User: The target is the DNA-binding protein WhiA from a Clostridiales bacterium, possibly just one domain of it: MLVQKYVDGKTARAGNLMLANTDKSVSAAIRQYHDAVTLRDATCGFIGVPKEIKDVAEARIEHADISLDELVERLPEKITKSGLYHRLQKLHELAEKIREEGK

The starting binder is this nanobody: QVQLVESGGGLVRPGGSLRLSCAASGSLFNVIFMGWYRQAPGKQRELVARILGNGRTIYADSVKGRFTISRDNAKNAVYLQMNSLKPEDTAVYYCNALEYGGSFNLYWGQGTQVTVSS

In silico complex, binder last:
């Protein structure tokens, strides 16, 4: 997929710190995408999910490979990058709880 | 703290029926879903059925047409009608509920044993 291809294409970058930061940024986007899909599937398309969480989940599914600076501009409501980050953390915590249901 | 309590498990012959009940020990607010999971010995816990706040349901393929999840909002209760039971349905059955009230809370019941045997 686009995120997978993006990870593959950046392995040749210079410097361990730059590569580690790039890998962490791409890894975060991949995780956020999977978190969003997990929630979508568990709730039949976000039924009953608070709007602030639904909006960021849908945005990450639609734009799987863009930065948080870019992602925040794609939301239907204007929020800060810090606000976006906190909503993505809530999404992740929820997705983890849902995934733990099967363990 | 909200507590979920299951009841209705037991021993039944193949082809028989059981009805599981799960009641909350308090009010649940903004329930996103309630559901039933099961875990057989040596296996991972699996989703059996889920019911969303608007009444939409999800079923595992292995139970479709045999099991029916339902909900009583007034009682904060969820039910699982289990018909045409098979030995492979033998498991501990757990209910859960996902609530949103400013934060997400996932509640689990203690489990009730269902045994389907000749």
């Amino acid at each position: 997929m686009l995120v997978q291809k993006y990870v593959d294409g950046k392995t040749a970058r210079a410097g361990n710190l730059m590569l580690a930061n790039t890998d962490k940024s791409v890894s975060a986007a991949i995780r956020q995408y999977h978190d969003a899909v997990t929630l979508r599937d568990a709730t039949c398309g976000f039924i009953g999910v608070p709007k602030e969480i639904k909006d960021v989940a849908e945005a990450r599914i639609e734009h799987a490979d863009i930065s948080l600076d870019e992602l925040v501009e794609r939301l239907p409501e204007k929020i800060t990058k810090s606000g976006l980050y906190h909503r993505l953390q809530k999404l992740h915590e929820l997705a983890e709880k849902i995934r733990e249901e099967g363990k | 703290q909200v507590q979920l309590v299951e009841s209705g498990g037991g021993l039944v012959r193949p082809g028989g029926s059981l009805r599981l009940s799960c009641a909350a020990s308090g009010s649940l607010f903004n329930v996103i879903f309630m559901g039933w999971y099961r875990q057989a010995p040596g296996k991972q816990r699996e989703l059996v059925a889920r019911i969303l706040g608007n009444g939409r349901t999800i079923y595992a393929d292995s139970v479709k047409g045999r099991f029916t999840i339902s909900r009583d909002n007034a009682k904060n209760a969820v039910y699982l009608q289990m018909n045409s039971l098979k030995p492979e349905d033998t498991a501990v059955y757990y209910c859960n509920a996902l609530e949103y009230g400013g934060s997400f809370n996932l509640y689990w019941g203690q489990g009730t044993q269902v045994t389907v045997s000749s």

Where do they meet?

Expert: The site combines a hydrophobic helical face of the target (Leu94, Ile98 and nearby Ile53) with the stretch from Ala42 to Pro50, much of it loop. The binder's CDR2 lies against Thr43, Cys44 and Ile47, while its CDR3 covers Pro50, Ile53, Leu94 and Lys97. The target's Glu101 forms a salt bridge with binder Arg50 and hydrogen bonds with binder Tyr37 and Asn96. Numbering is sequential along each chain, without an antibody scheme. All structures and outcomes here are computed predictions, and real binding may differ.

User: What happens with N54D and I58K, both in the binder's CDR2?

Expert: The variant is predicted to bind much more weakly than the start. Asn54 rested on the target's Ile47 and Ile58 on its Cys44, and now the model finds no reliable pose. Charges may be unwelcome against these nonpolar side chains, though either mutation could be responsible.

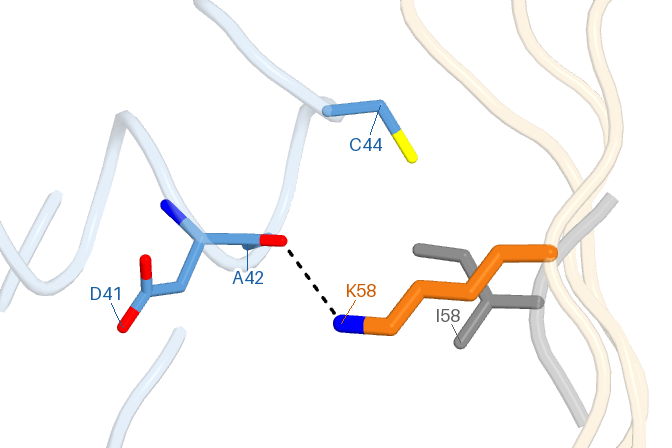
I58K near the target's Asp41, Ala42 and Cys44, with the old side chain gray, the new one orange and target residues blue. These views use one predicted model apiece and draw its polar contacts as dashes; only those that persist from model to model count as bonds in the text.

User: And F33I in CDR1 with N96S in CDR3?

Expert: The predicted effect is strongly negative, and the binder's placement becomes uncertain. Phe33 only grazed the target's Ala42, Thr43 and Glu101, while Asn96 hydrogen-bonded to Glu101. Serine may be too short to keep that bond, but the pair does not separate the two mutations.

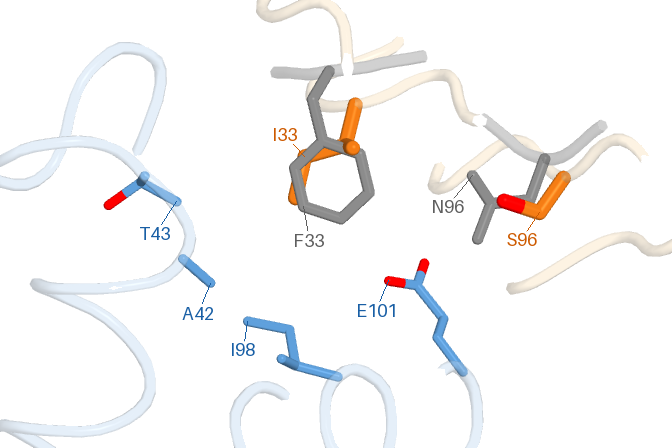
F33I and N96S beside the target's Ala42, Thr43, Ile98 and Glu101.

User: How about R56G in CDR2 with F104M in CDR3?

Expert: This variant is predicted to bind much more tightly and becomes the running best. Gly56 gives up arginine's contacts with the target's Cys44 and Ile47. Phe104 lay on the target's Pro50, Ile53 and Leu94, whereas Met104 lies along Lys90, Glu93 and Leu94. Binder Ile32 also shifts from Gly48 to Leu94, and binder Phe33 settles on Ile98 and Glu101. Shedding bulk may let the binder sit better on the helix, although neither mutation can take the credit alone.

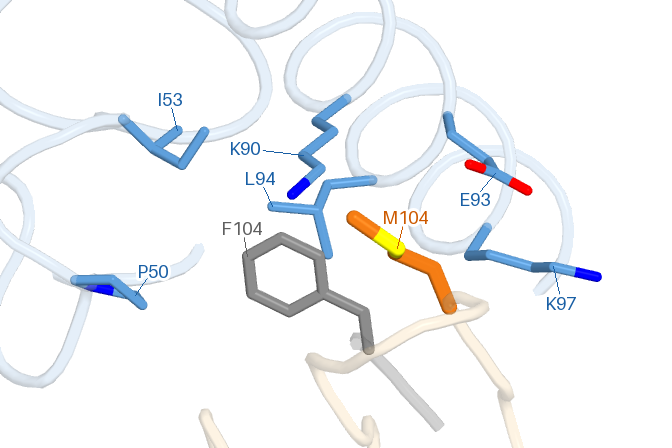
F104M among the target's Pro50, Ile53, Lys90, Glu93, Leu94 and Lys97.

User: On that background, what do I58Y and M104F do?

Expert: Predicted binding is much weaker than for the running best. Ile58 touched the target's Cys44 and Met104 its helix around Leu94, but with rings at both positions no dependable pose emerges. Either ring might crowd the interface.

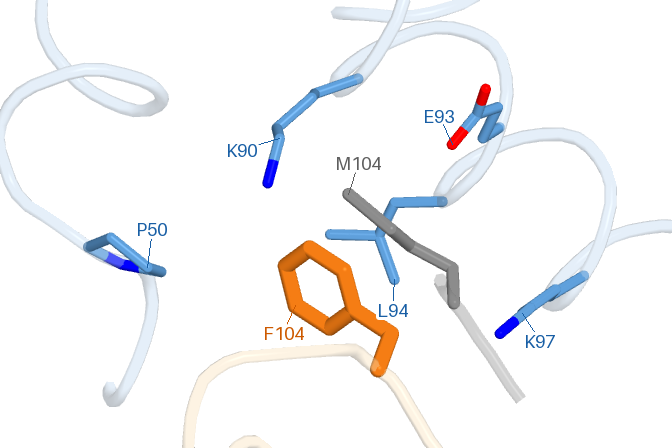
M104F with the target's Pro50, Lys90, Glu93, Leu94 and Lys97.

User: What about F33Y with Y100N, in CDR1 and CDR3?

Expert: Together they have a large negative predicted effect. Tyr33 hydrogen-bonds to the target's Glu101 but moves off Ile98 toward Ala42 and Thr43. Tyr100 covered the target's Pro50, Ile53 and Leu94 and hydrogen-bonded to Glu52, while Asn100 keeps only Pro50. Binder Leu98 also loses Leu94 and Lys97. The new bond probably cannot repay so much lost packing.

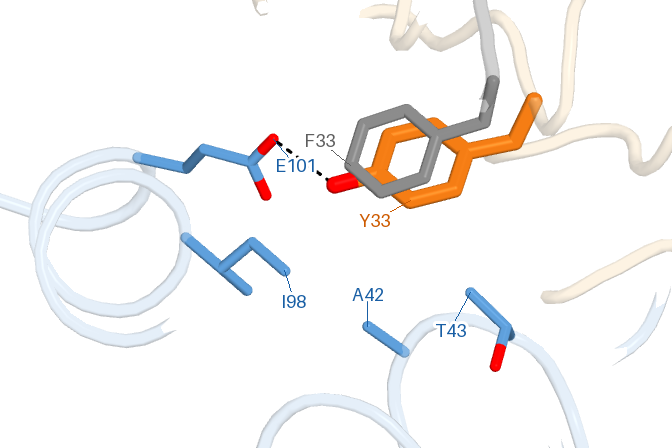
F33Y beside the target's Ala42, Thr43, Ile98 and Glu101.

User: And F33P with I58M?

Expert: The variant is expected to bind far more weakly, with no trustworthy pose. Proline removes the ring that lay on the target's Ile98 and Glu101 and may distort the binder's backbone. Methionine replaces the branched side chain against the target's Cys44, and its share of the loss is unknown.

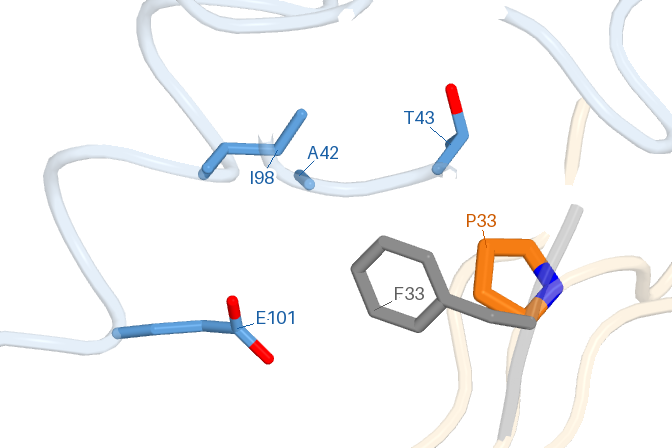
F33P laid onto the earlier design's pose, near the target's Ala42, Thr43, Ile98 and Glu101.

User: How does R50K in CDR2 fare alongside L98Q in CDR3?

Expert: The predicted effect is sharply negative, and the pose is unresolved. Arg50 bridged the target's Glu101 and the backbone of Ala42. Lysine keeps the charge but lacks the broad guanidinium group that may be needed to reach both. Glutamine also puts a polar group where Leu98 packed against the target's Leu94, Lys97 and Ile98.

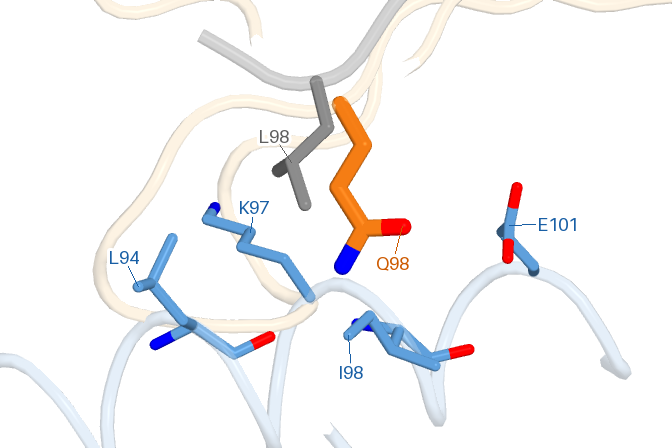
L98Q laid onto the earlier design's pose, with the target's Leu94, Lys97, Ile98 and Glu101.

User: What does R50Y do by itself?

Expert: It is predicted to bind much more weakly, and the model cannot place it with confidence. Tyrosine can donate a hydrogen bond but cannot form a salt bridge with the target's Glu101. This suggests that arginine's link between that glutamate and Ala42 anchors the complex.

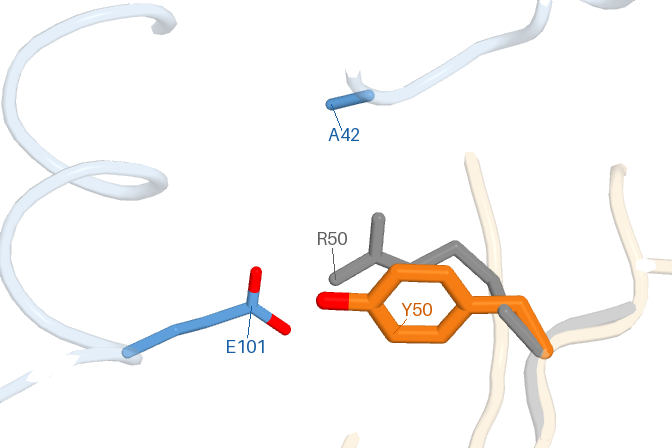
R50Y laid onto the earlier design's pose, beside the target's Ala42 and Glu101.

User: What about M104F with its CDR3 neighbor N105R?

Expert: Much weaker binding is predicted. Position 105 makes no lasting target contact as either residue. Phe104 trades the target's Lys90 and Glu93 for Pro50 and Lys97, keeping Leu94. Although binder Gly102 gains a backbone hydrogen bond to Lys90, binder Ile32, Phe33 and Leu98 lose Leu94, Ile98 and Lys97, respectively. The ring may push the binder off the helix, but an indirect effect of Arg105 remains possible.

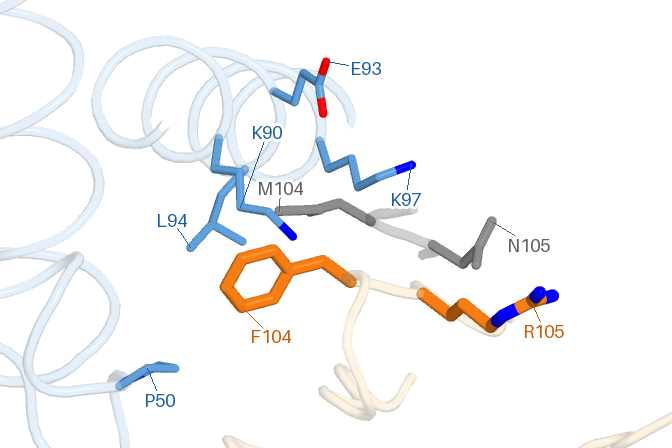
M104F and N105R, with the target's Pro50, Lys90, Glu93, Leu94 and Lys97.

User: And M104V alone?

Expert: This one is predicted to bind more tightly and is the new running best. Valine keeps methionine's contacts with the target's Glu93 and Leu94 but leaves Lys90, which now hydrogen-bonds to the backbone of binder Gly101. Binder Ile32 moves from the target's Leu94 to Val49 and Pro50. A compact hydrophobic side chain seems to cover the helix while letting CDR3 come closer.

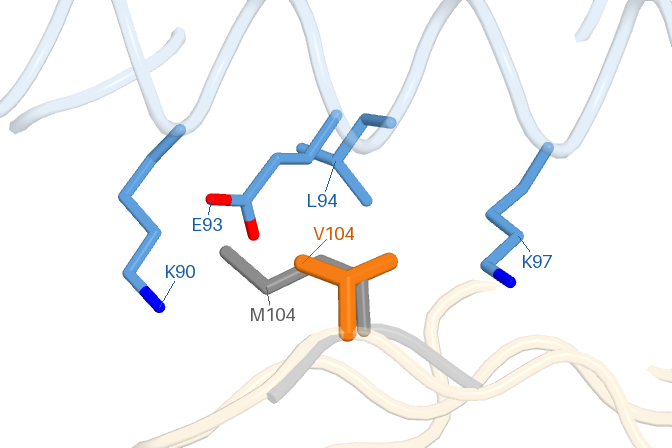
M104V against the target's Lys90, Glu93, Leu94 and Lys97.

User: With Val104 in place, what does G53V in CDR2 do?

Expert: Predicted binding is essentially unchanged, so the running best keeps glycine. Gly53 only brushed the target's Gly48, and valine now rests on Ile47. However, binder Ile32 loses Val49 and Pro50, and binder Tyr100 loses its hydrogen bond to Glu52. The gain and losses may cancel.

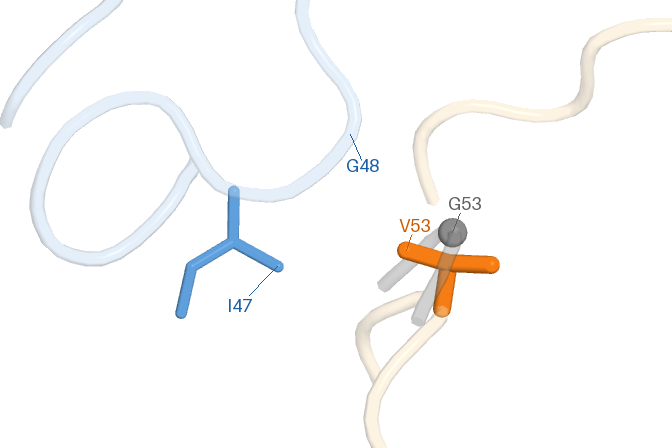
G53V beside the target's Ile47 and Gly48.

User: How about R50V?

Expert: The predicted effect is strongly negative, leaving no convincing pose. Valine is short and nonpolar, so it can bond to neither the target's Glu101 nor the Ala42 backbone. As with tyrosine, the missing arginine interactions are the likely cause.

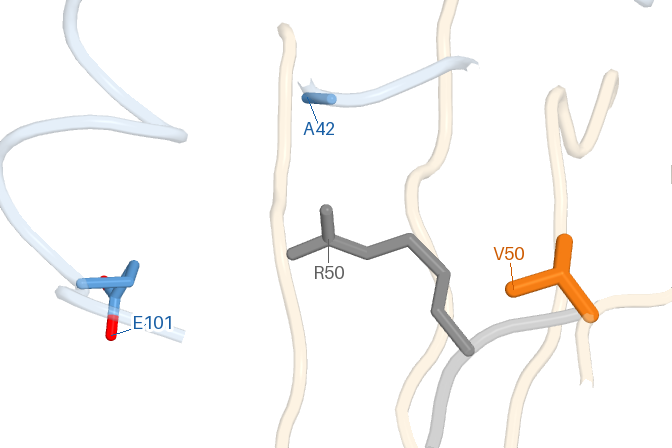
R50V near the target's Ala42 and Glu101.

User: And L98D?

Expert: The variant is predicted to bind far more weakly, and its position is uncertain. Leu98 sat on the target's Leu94, Ile98 and Lys97. Aspartate might seem a good partner for that lysine, but burying a carboxylate against the hydrophobic residues probably costs too much.

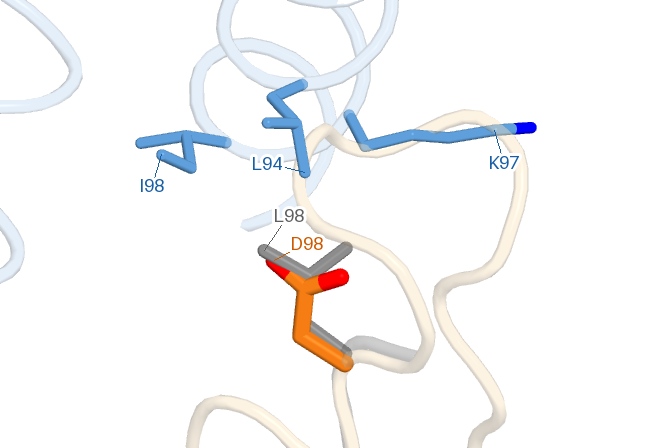
L98D laid onto the earlier design's pose, with the target's Leu94, Lys97 and Ile98.

User: What does I58V change?

Expert: The predicted effect is neutral, and the running best stands. One carbon shorter than isoleucine, valine only skims the target's Cys44. Close packing here apparently adds little, at least while the side chain stays small and nonpolar.

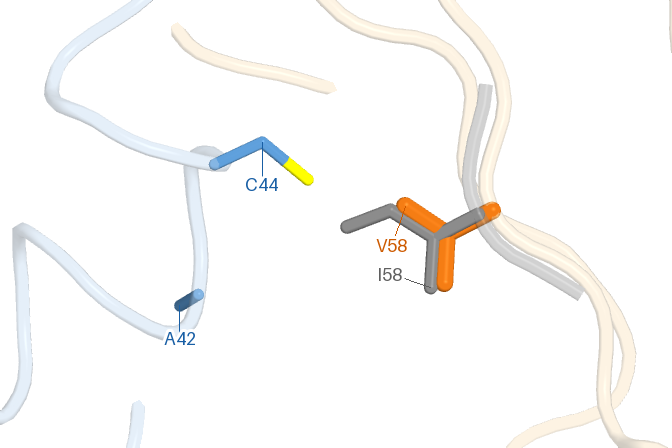
I58V near the target's Ala42 and Cys44.

User: What about L98N?

Expert: Predicted binding is again much weaker, without a reliable pose. Asparagine is uncharged and near leucine in size, so aspartate's charge is unlikely to be the whole problem. The patch formed by the target's Leu94, Lys97 and Ile98 appears to need a hydrophobic partner.

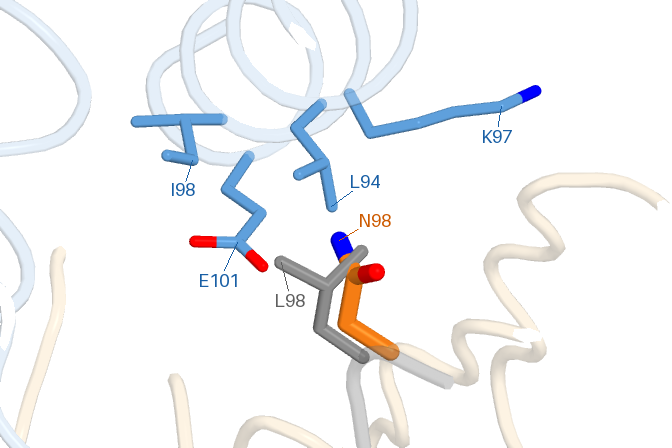
L98N among the target's Leu94, Lys97, Ile98 and Glu101.

User: And L52H in CDR2 with G102R in CDR3?

Expert: The pair has a large negative predicted effect. His52 keeps leucine's contacts with the target's Thr43 and Ile47 but loses Cys44. Arg102 retains glycine's backbone hydrogen bond to the target's Lys90. Further away, binder Arg45 loses its bonds to the backbone of Glu101 and Lys103. A polar ring may suit the loop less well than leucine, or arginine may disturb CDR3.

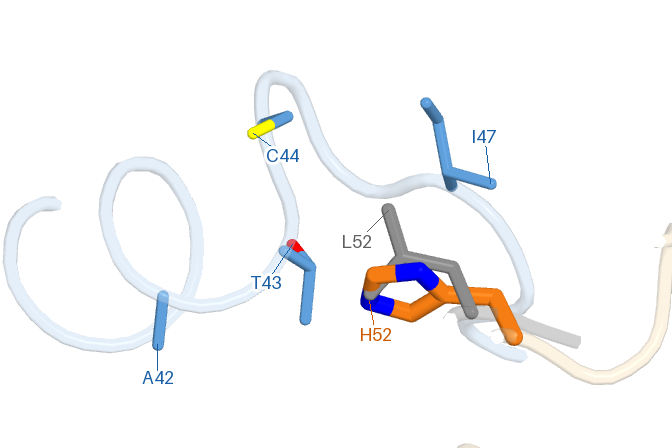
L52H with the target's Ala42, Thr43, Cys44 and Ile47.

User: How does F33I fare on its own?

Expert: It is predicted to bind much more weakly. In the running best, Phe33 touches the target's Thr43, Ile98 and Glu101, and isoleucine no longer reaches Glu101. Binder Ile32 also loses Val49 and binder Leu52 loses Cys44, though binder Arg50 gains packing on Ala42. Being hydrophobic seems insufficient here without the flat ring's shape.

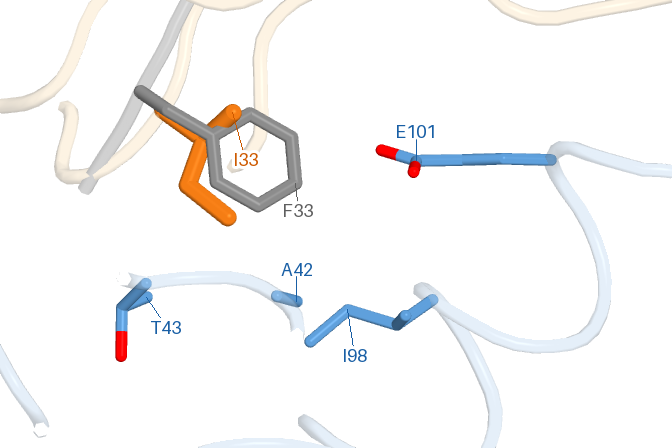
F33I beside the target's Ala42, Thr43, Ile98 and Glu101.

User: What about N54W with Y100W?

Expert: This variant is predicted to bind more weakly, by a smaller margin. Trp54 lies on the target's Gly48, whereas asparagine lay on Ile47. Trp100 keeps tyrosine's packing on Pro50, Ile53, Lys90 and Leu94 but lacks its hydrogen bond to Glu52. Binder Ile32 and Leu52 lose Val49 and Cys44, respectively. The missing hydroxyl may matter, though either tryptophan could contribute.

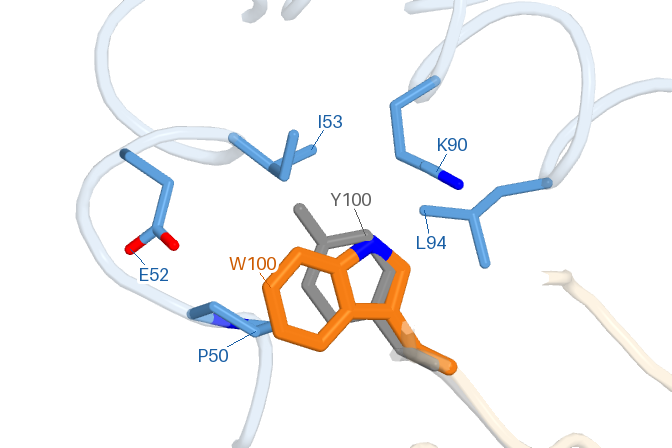
Y100W among the target's Pro50, Glu52, Ile53, Lys90 and Leu94.

User: And F33W?

Expert: The predicted effect is strongly negative. Tryptophan keeps phenylalanine's contacts, adds the target's Ala42 and hydrogen-bonds to Glu101. Yet binder Leu98 loses the target's Ile98, binder Arg45 loses its bond to the Glu101 backbone, and binder Ile32 trades Val49 for Leu94. The larger ring probably improves its own contacts by displacing its neighbors.

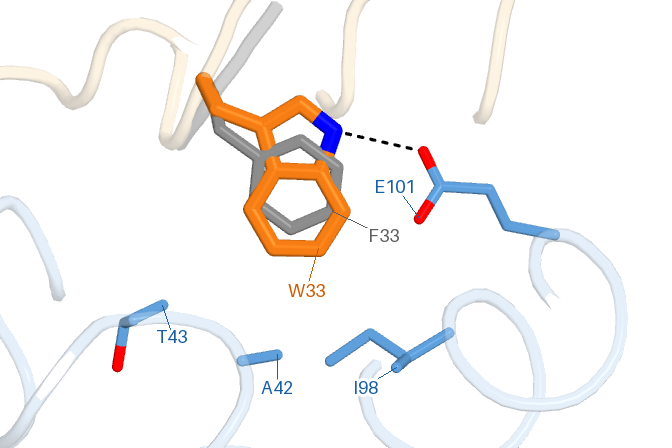
F33W beside the target's Ala42, Thr43, Ile98 and Glu101.

User: Which design is best overall?

Expert: The one carrying R56G and F104V relative to the start. It is predicted to bind much more tightly than the starting nanobody, with a confidently modelled interface. Its sequence is: QVQLVESGGGLVRPGGSLRLSCAASGSLFNVIFMGWYRQAPGKQRELVARILGNGGTIYADSVKGRFTISRDNAKNAVYLQMNSLKPEDTAVYYCNALEYGGSVNLYWGQGTQVTVSS

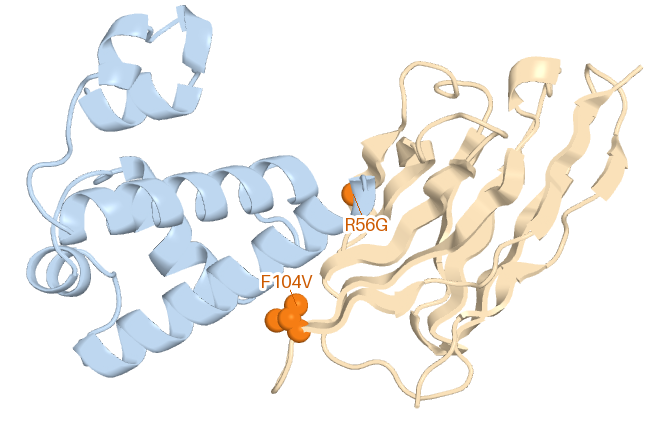
The whole final complex, with the target pale blue, the binder pale orange and side chains that differ from the start as orange spheres.

User: So what does this target want from a binder?

Expert: The predictions favor a polar anchor surrounded by closely fitted hydrophobic residues. The anchor is binder Arg50, linking the target's Glu101 to the Ala42 backbone, with binder Tyr37, Asn96 and Arg45 bonding nearby. On the target's helix around Leu94 and Ile98, they favor leucine at binder position 98, phenylalanine at 33 and compact valine at 104.

Binder Tyr100, covering the target's Pro50 and Ile53 and bonding to Glu52, also looks worth keeping, as does binder Leu52 against the Cys44 loop, though both are changed only in pairs. Glycine serves at binder position 56, while 53 and 58 tolerate valine without a predicted gain.

The predictions argue against replacing Arg50, making position 98 polar, changing the shape of Phe33 or, less certainly, putting a ring at 104. They also disfavor adding a contact at the expense of the packing around it.